Reading an antibody interface on a streptococcal arginine repressor

The binder covers a largely nonpolar surface of the Streptococcus arginine repressor, where a loop rich in proline and phenylalanine runs between a helix and a short strand. All structures and binding effects described here are computed predictions, and none is an experimental result.

The target, possibly a single domain of the protein: MEDALIMLKPVQNQVILKTLPGLTQSFGSILDSMQLVEITATVCGDDTCLIICKDNETAVKCFEHLCYYTPPFFFCNE

The starting antibody Fv: VH: QVQLVQSGAEVKKPGESVKVSCKASGYTSTGYKMHWVRQAPGQGLEWMGWIIIANGLTQYNEKFKGRVTITADKSTSTAYMELSSLRSEDTAVYYCARYTLSNSYWGQGTTVTVSS VL: DIQMTQSPSSLSASVGDRVTITCKASQNILIFLAWYQQKPGKAPKLLISSATNLQSGVPSRFSGSGSGTDFTLTISSLQPEDFATYFCQQLLRIPVTFGQGTKVEIK

Predicted structure:
Amino acid sequence: MEDALIMLKPVQNQVILKTLPGLTQSFGSILDSMQLVEITATVCGDDTCLIICKDNETAVKCFEHLCYYTPPFFFCNE
Amino acid sequence: QVQLVQSGAEVKKPGESVKVSCKASGYTSTGYKMHWVRQAPGQGLEWMGWIIIANGLTQYNEKFKGRVTITADKSTSTAYMELSSLRSEDTAVYYCARYTLSNSYWGQGTTVTVSS
Amino acid sequence: DIQMTQSPSSLSASVGDRVTITCKASQNILIFLAWYQQKPGKAPKLLISSATNLQSGVPSRFSGSGSGTDFTLTISSLQPEDFATYFCQQLLRIPVTFGQGTKVEIK
Repeated sequence: MEDALIMLKPVQNQVILKTLPGLTQSFGSILDSMQLVEITATVCGDDTCLIICKDNETAVKCFEHLCYYTPPFFFCNE
Repeated sequence: QVQLVQSGAEVKKPGESVKVSCKASGYTSTGYKMHWVRQAPGQGLEWMGWIIIANGLTQYNEKFKGRVTITADKSTSTAYMELSSLRSEDTAVYYCARYTLSNSYWGQGTTVTVSS
Repeated sequence: DIQMTQSPSSLSASVGDRVTITCKASQNILIFLAWYQQKPGKAPKLLISSATNLQSGVPSRFSGSGSGTDFTLTISSLQPEDFATYFCQQLLRIPVTFGQGTKVEIK
């Protein structure tokens, strides 16, 4: 991968949001504005947010919602 | 280098349909949204919808009210846009486009002319 | 939807003039704005990404500034080859939306 990627990936009951360092708070704000019912909690570090859902099925639905609503340049990594 | 190559120009009559293809090549990833945008003569750009080639998820601009269908063939990294019930105001150049944080990639455009 | 409003819609200027085109978003789009140049019969050409990042191969006379809702494309010394239409595009939210464009004519 030749570029830094901003991406989403479902893993178990979570959706991983990988960003560039320094952009996590911006995307965290976008996530908060979406008010998705699938999201139980989020934990954000410097370049990664863990989006926690109640179960694996909910995480897949959350991933699809996020791919649908997020900025055009997100990579949706199944 | 990402390249987007579109199918050739089309001449159609009102009421017909057109299907435009967009093949992605180079260092492409099918997990990015492939967007369709059109531009009528002398007009601005108008977003039509997107598809994620890897999983088939789509979103459409409601302005087209179900006349647009976007599909993909994952094995060839090709997206297709079909516009049905064509009208003269659908005469435009149709582009596929892919965005990353630092770049945008555009197909060469496909001219669709709708005339009786 | 985020509406993008460009001004002016057209302008005429002489070679060597400083040209300024503005783009205003109806909502905060942070830095997620692109500037394009488009010549007749051609696909749009990306000039500036993320409001300020000049693309490789684009002359340094082009620059972008702004964040939030107010953005500016500047051509410091207009050249004859800069005759084109310029437009902005927001990339924060779907639907992706574009400014109406600014036609730049050389006197």

Heavy and light chain residues carry the prefixes H: and L:, and target residues have none. Numbering is sequential along each chain and follows no antibody scheme. Each round tests one swap against the reference, the best design so far, which is initially the starting Fv.

1. What does L:I94->F do in CDR-L3? The swap is predicted to be neutral. The isoleucine rests against P72, and phenylalanine keeps that contact while also reaching Y68. The added aromatic contact brings no evident benefit, and the reference stays.

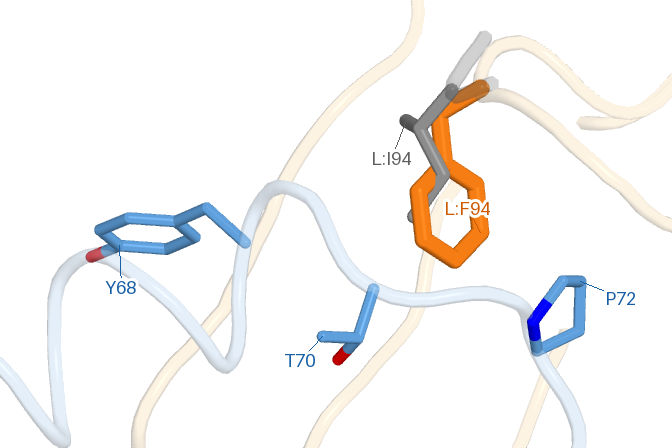
L:I94->F beside Y68, T70 and P72, with the old side chain in gray, the new one in orange and target residues in blue. Throughout, dashed lines are the polar contacts of just the one model drawn; the discussion ignores those that don't recur across predictions.

2. Does H:N103->K, which adds a positive charge to CDR-H3, matter? Predicted binding is about the same, so the swap is not kept. Neither side chain holds a lasting contact with the target, which may explain the indifference. Elsewhere, H:Y99 loses its contact with P72.

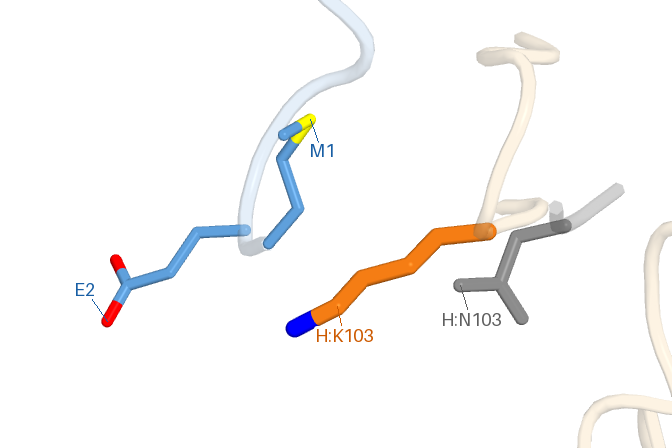
H:N103->K, shown with target residues M1 and E2.

3. How does H:G31->D fare in CDR-H1? It is predicted to weaken binding and is dropped. The glycine forms a backbone-to-backbone hydrogen bond with C76, whereas the aspartate variant cannot be placed reliably on the target. A negative charge near E78 may be unwelcome, but without a dependable structure that is a guess.

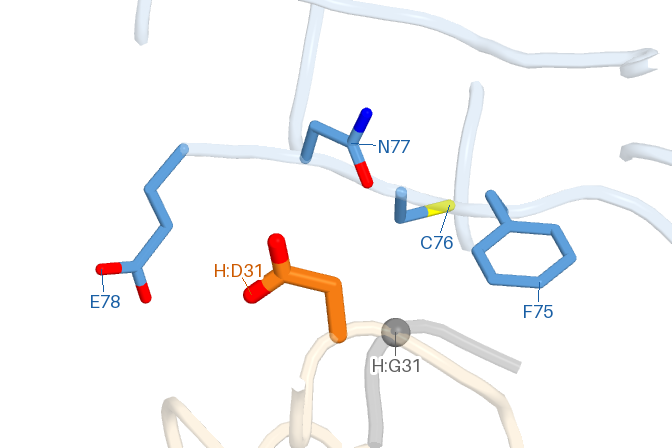
H:G31->D with F75, C76, N77 and E78.

4. What follows from H:N55->L in CDR-H2? The swap is predicted to be beneficial, and this design becomes the reference. Asparagine lies against E78 and hydrogen-bonds to it. Leucine gives up the bond but still touches E78 and reaches F63. H:L57 also gains contact with C67 and Y68, and H:K33 adds a hydrogen bond to T70. Covering nonpolar helix surface seems to be worth more than the lost polar bond.

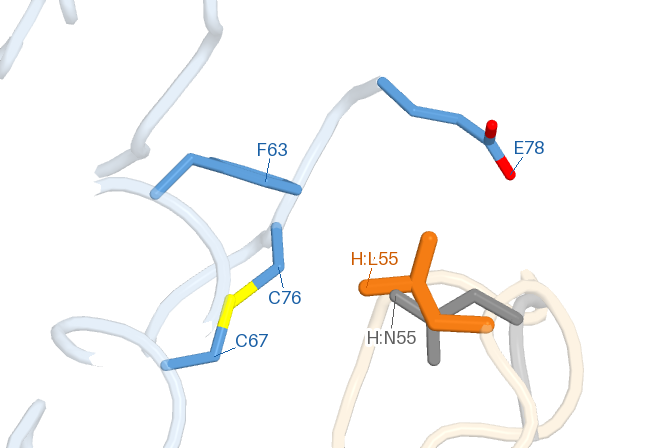
H:N55->L among F63, C67, C76 and E78.

5. What is the effect of H:S29->Y in CDR-H1? The prediction is neutral, leaving the reference in place. Serine only grazes F75, while tyrosine settles against it. H:R98 also meets F75, and the backbone of H:T58 hydrogen-bonds to Y68. These added contacts do not explain the unchanged outcome.

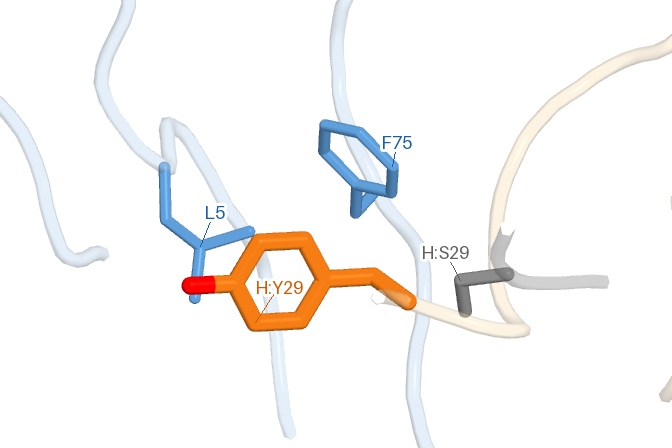
H:S29->Y with L5 and F75, the old binder overlaid on the new pose.

6. How does L:I94->L compare with the reference? Binding is predicted to be essentially unchanged, and isoleucine stays. Its contact with P72 gives way to glancing contacts with Y68, T70 and P72. The exact shape of a bulky nonpolar group seems to matter little here.

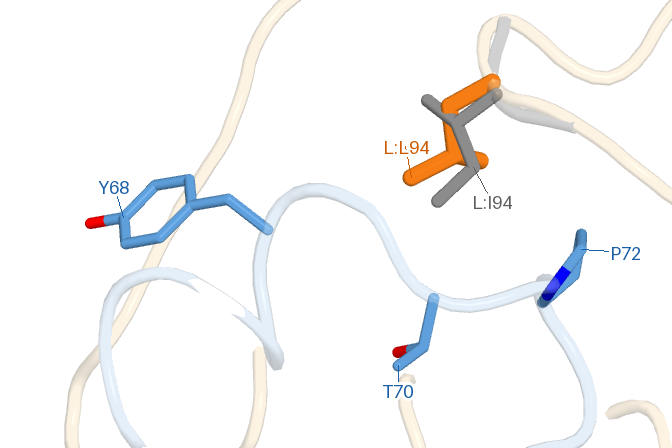
L:I94->L near Y68, T70 and P72.

7. What happens with H:Y32->H in CDR-H1? This swap is predicted to be neutral and is not carried forward. Tyrosine spans F73, F74 and F75, while histidine contacts only F75. A smaller flat ring apparently suffices on this side of the phenylalanine stretch.

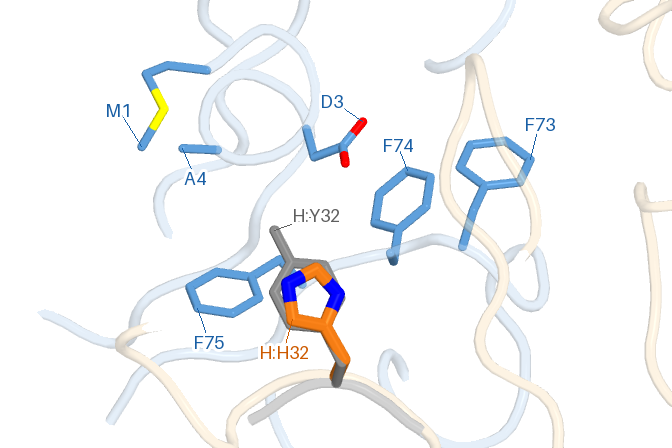
H:Y32->H with the F73 to F75 stretch and nearby M1, D3 and A4.

8. And L:F32->H, in CDR-L1? It is predicted to be strongly deleterious, so phenylalanine stays. That ring nestles against L23, F27 and F73, a wholly nonpolar cluster. The histidine variant yields no trustworthy bound arrangement. A plausible reason is that its polar ring nitrogens would give up water and find no partners among these side chains.

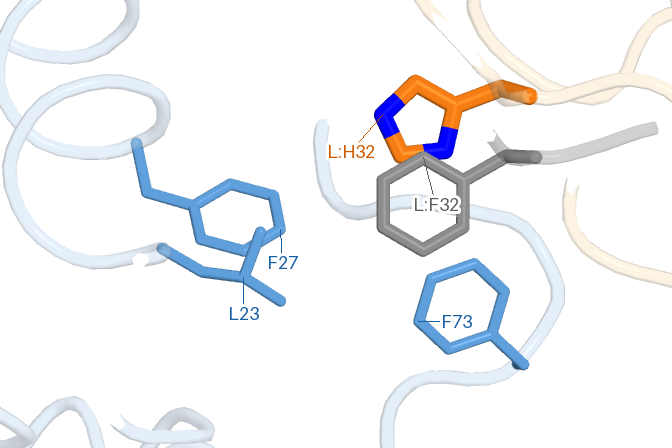
L:F32->H with L23, F27 and F73, the variant overlaid on the earlier design's pose.

9. What comes of H:L101->V in CDR-H3? No real change in binding is predicted, and the reference holds. Leucine touches I6, L20 and F73. The shorter valine loses L20 but retains the others, suggesting that the reach to L20 is dispensable.

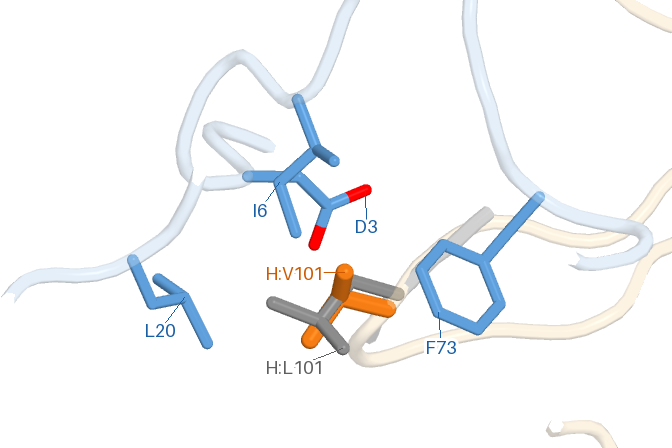
H:L101->V with D3, I6, L20 and F73.

10. Does L:L30->T in CDR-L1 make a difference? Its predicted effect is neutral, and it is set aside. Leucine leans on S26, while threonine has no persistent target contact. Elsewhere, H:K33 gains a hydrogen bond to the P71 backbone. Nonpolar contact with a small polar serine probably contributes little.

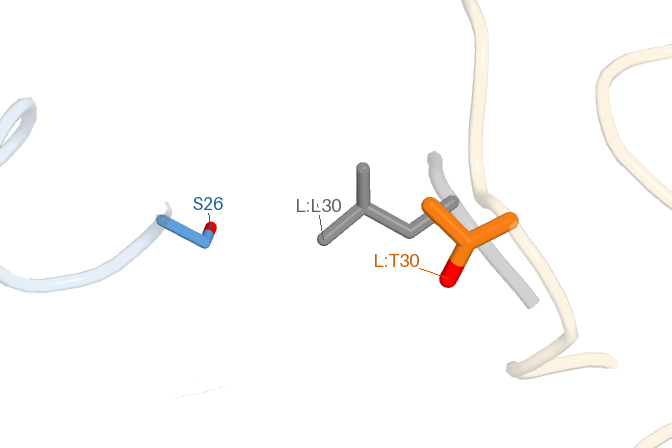
L:L30->T beside S26.

11. Where does L:I94->S lead? It is predicted to strengthen binding, giving a new reference. Isoleucine's contact with P72 disappears, serine makes no stable contact of its own, and H:K33 now lies against P72. Since isoleucine, leucine and phenylalanine fare alike here, removing bulk may let the neighboring residues settle better. The contacts alone do not establish this.

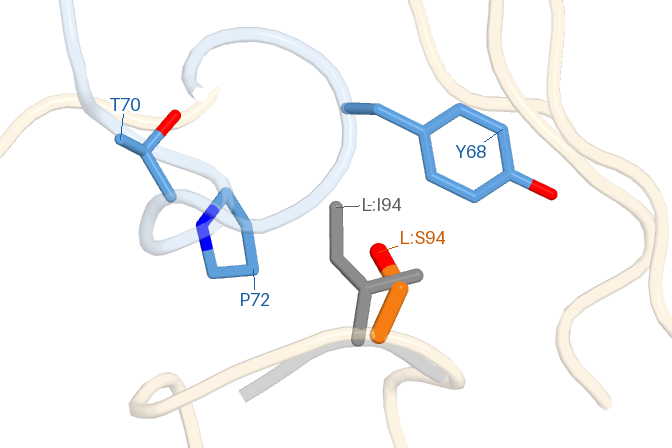
L:I94->S with Y68, T70 and P72.

12. What about L:R93->P, next door in CDR-L3? The change is predicted to be beneficial and joins the reference. Arginine merely brushes Y69 and P72, and proline has no regular target contact. The heavy chain's contacts shift: H:K33 hydrogen-bonds to the Y68 backbone, H:L55 reaches C67, and H:Y99 meets P72. Meanwhile, H:K33 and H:H35 lose contact with P72, including the hydrogen bond from H:H35 to its backbone. Proline restricts backbone motion, so it may act indirectly by shaping the loop.

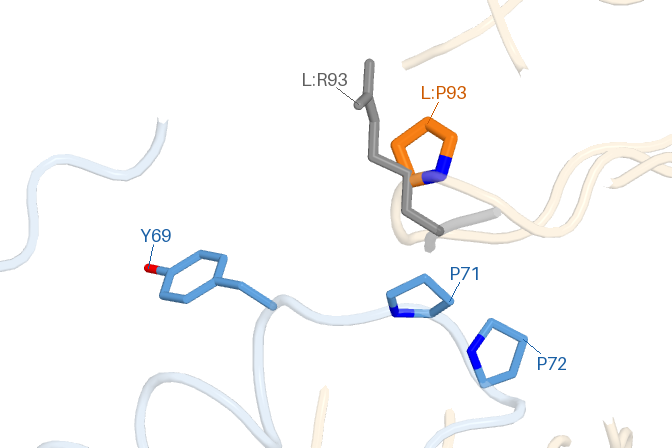
L:R93->P near Y69, P71 and P72.

13. How does L:L92->M perform in the same loop? Predicted binding stays about level, so leucine remains. It skims I30 and P71, and the more flexible methionine does likewise while also brushing P72. Such light contacts probably give little reason to prefer either.

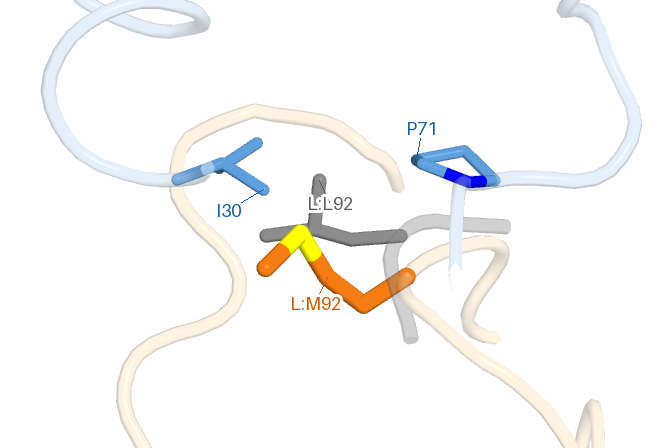
L:L92->M with I30 and P71.

14. What does H:Y32->V do? This swap is predicted to be deleterious and is discarded. Tyrosine in the current reference contacts F74 and F75, while valine retains only F75. H:I52 and H:L55 both lose C67, although H:I52 gains C76 and L:S94 hydrogen-bonds to the T70 backbone. Histidine also touches only F75 yet is neutral in round 7, on an earlier reference. A flat ring may therefore matter more than the F74 contact itself.

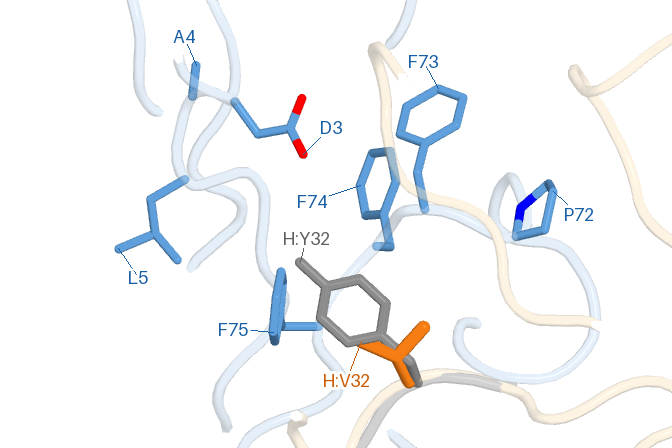
H:Y32->V with P72, F73, F74 and F75 and the nearby D3 to L5 segment.

15. What is the result of H:Y99->N in CDR-H3? It is predicted to weaken binding sharply, and tyrosine is retained. Its ring lies against P72, a common favorable pairing, whereas asparagine only just reaches F73. L:V96 also loses P72, and H:I52 loses C67. Because the tyrosine's own P72 contact lapses without a predicted cost in round 2, its bulk may also support the surrounding interface.

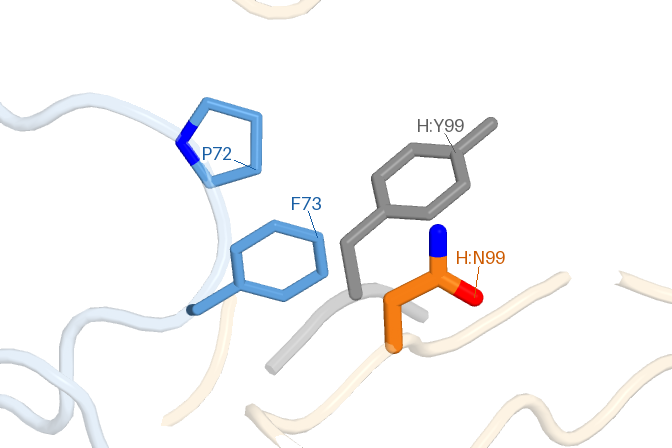
H:Y99->N with P72 and F73.

16. How does H:L55->K turn out? Weaker binding is predicted, so the reference keeps leucine, which contacts F63, C67 and E78. Lysine retains F63 and E78 and forms a salt bridge with E64, but loses C67. Together with round 4, this suggests that nonpolar coverage suits the spot better than polar pairing with either glutamate.

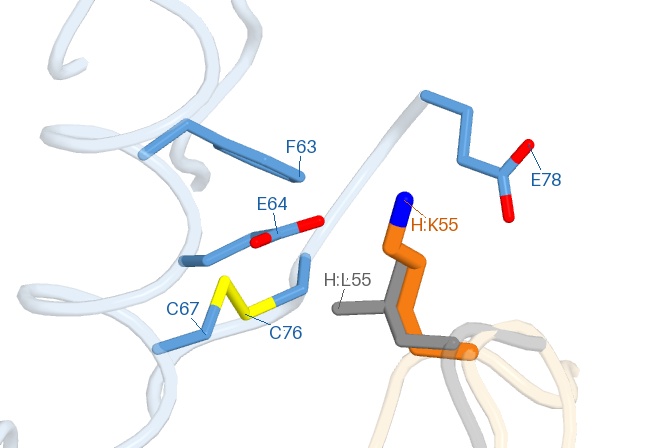
H:L55->K among F63, E64, C67, C76 and E78.

17. Does L:L91->V in CDR-L3 shift the balance? The swap is predicted to be neutral and is not adopted. Both side chains sit against P72, so the shorter one appears to do the same job. Elsewhere, H:S29 loses contact with F75.

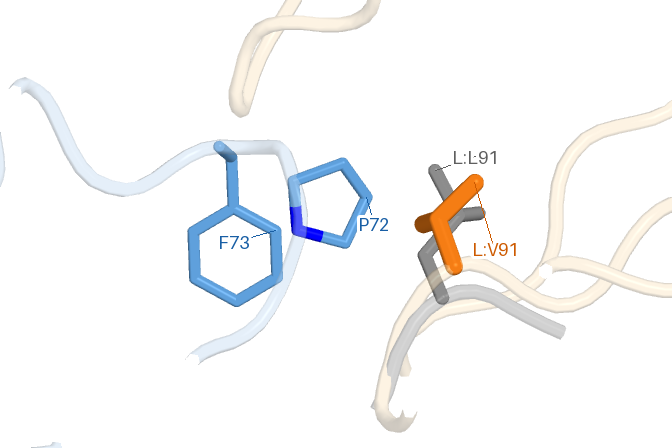
L:L91->V with P72 and F73.

18. What does H:G31->N bring? Binding is predicted to remain much the same, and glycine stays. Asparagine preserves the backbone-to-backbone bond with C76, adds a hydrogen bond to that backbone, and rests against F75 and C76, while H:S29 loses F75. Its size resembles aspartate's, so charge is a likelier cause than crowding for the predicted loss in round 3.

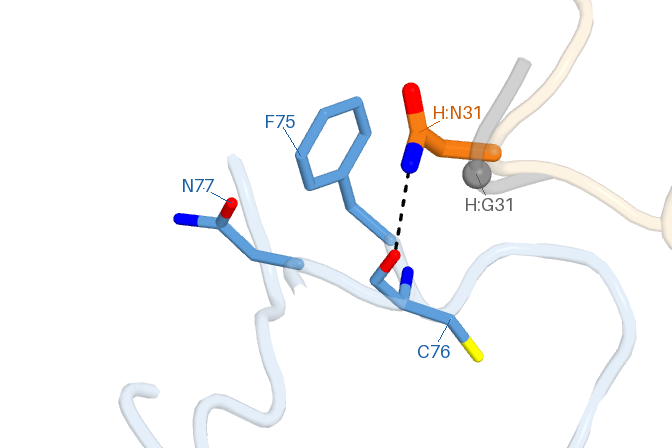
H:G31->N with F75, C76 and N77.

The best design overall carries H:N55->L, L:I94->S and L:R93->P. It is predicted to bind much more strongly than the starting Fv, and its interface is modelled with confidence.

Its sequence: VH: QVQLVQSGAEVKKPGESVKVSCKASGYTSTGYKMHWVRQAPGQGLEWMGWIIIALGLTQYNEKFKGRVTITADKSTSTAYMELSSLRSEDTAVYYCARYTLSNSYWGQGTTVTVSS VL: DIQMTQSPSSLSASVGDRVTITCKASQNILIFLAWYQQKPGKAPKLLISSATNLQSGVPSRFSGSGSGTDFTLTISSLQPEDFATYFCQQLLPSPVTFGQGTKVEIK

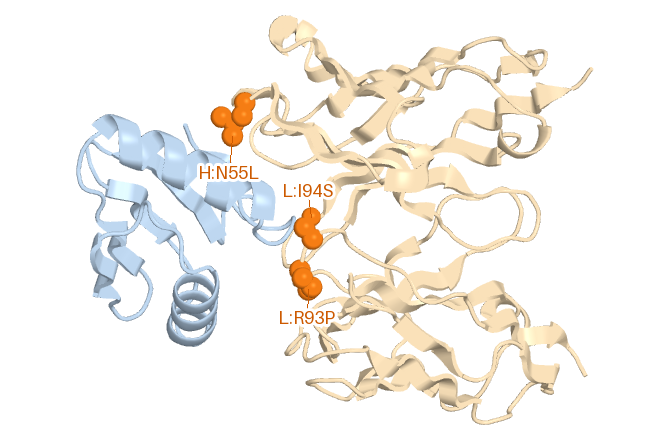
The whole final complex, with the target in pale blue, the binder in pale orange and side chains that differ from the start as orange spheres.

For this target, the predictions favor nonpolar coverage of the P72 to F75 stretch and the adjoining helices. Aromatic residues appear to carry much of the interface: L:F32 against L23, F27 and F73, H:Y99 against P72, and a ring at H:32 against F75. Leucine is favored at H:55, over F63 and C67, while either leucine or valine serves at H:101 and L:91. In CDR-L3, the predictions prefer proline at L:93 and a small serine at L:94, though neither holds a steady target contact.

The final model also keeps hydrogen bonds to the target backbone, from H:G31 to C76 and from H:K33 to C67, Y68 and T70. H:W50 and H:Q59 lie against Y68, but like H:K33 they are untested. The predictions argue against histidine at L:32, asparagine at H:99, valine at H:32, aspartate at H:31 and the polar side chains tried at H:55. They favor matching the chemistry of each patch over simply adding contacts.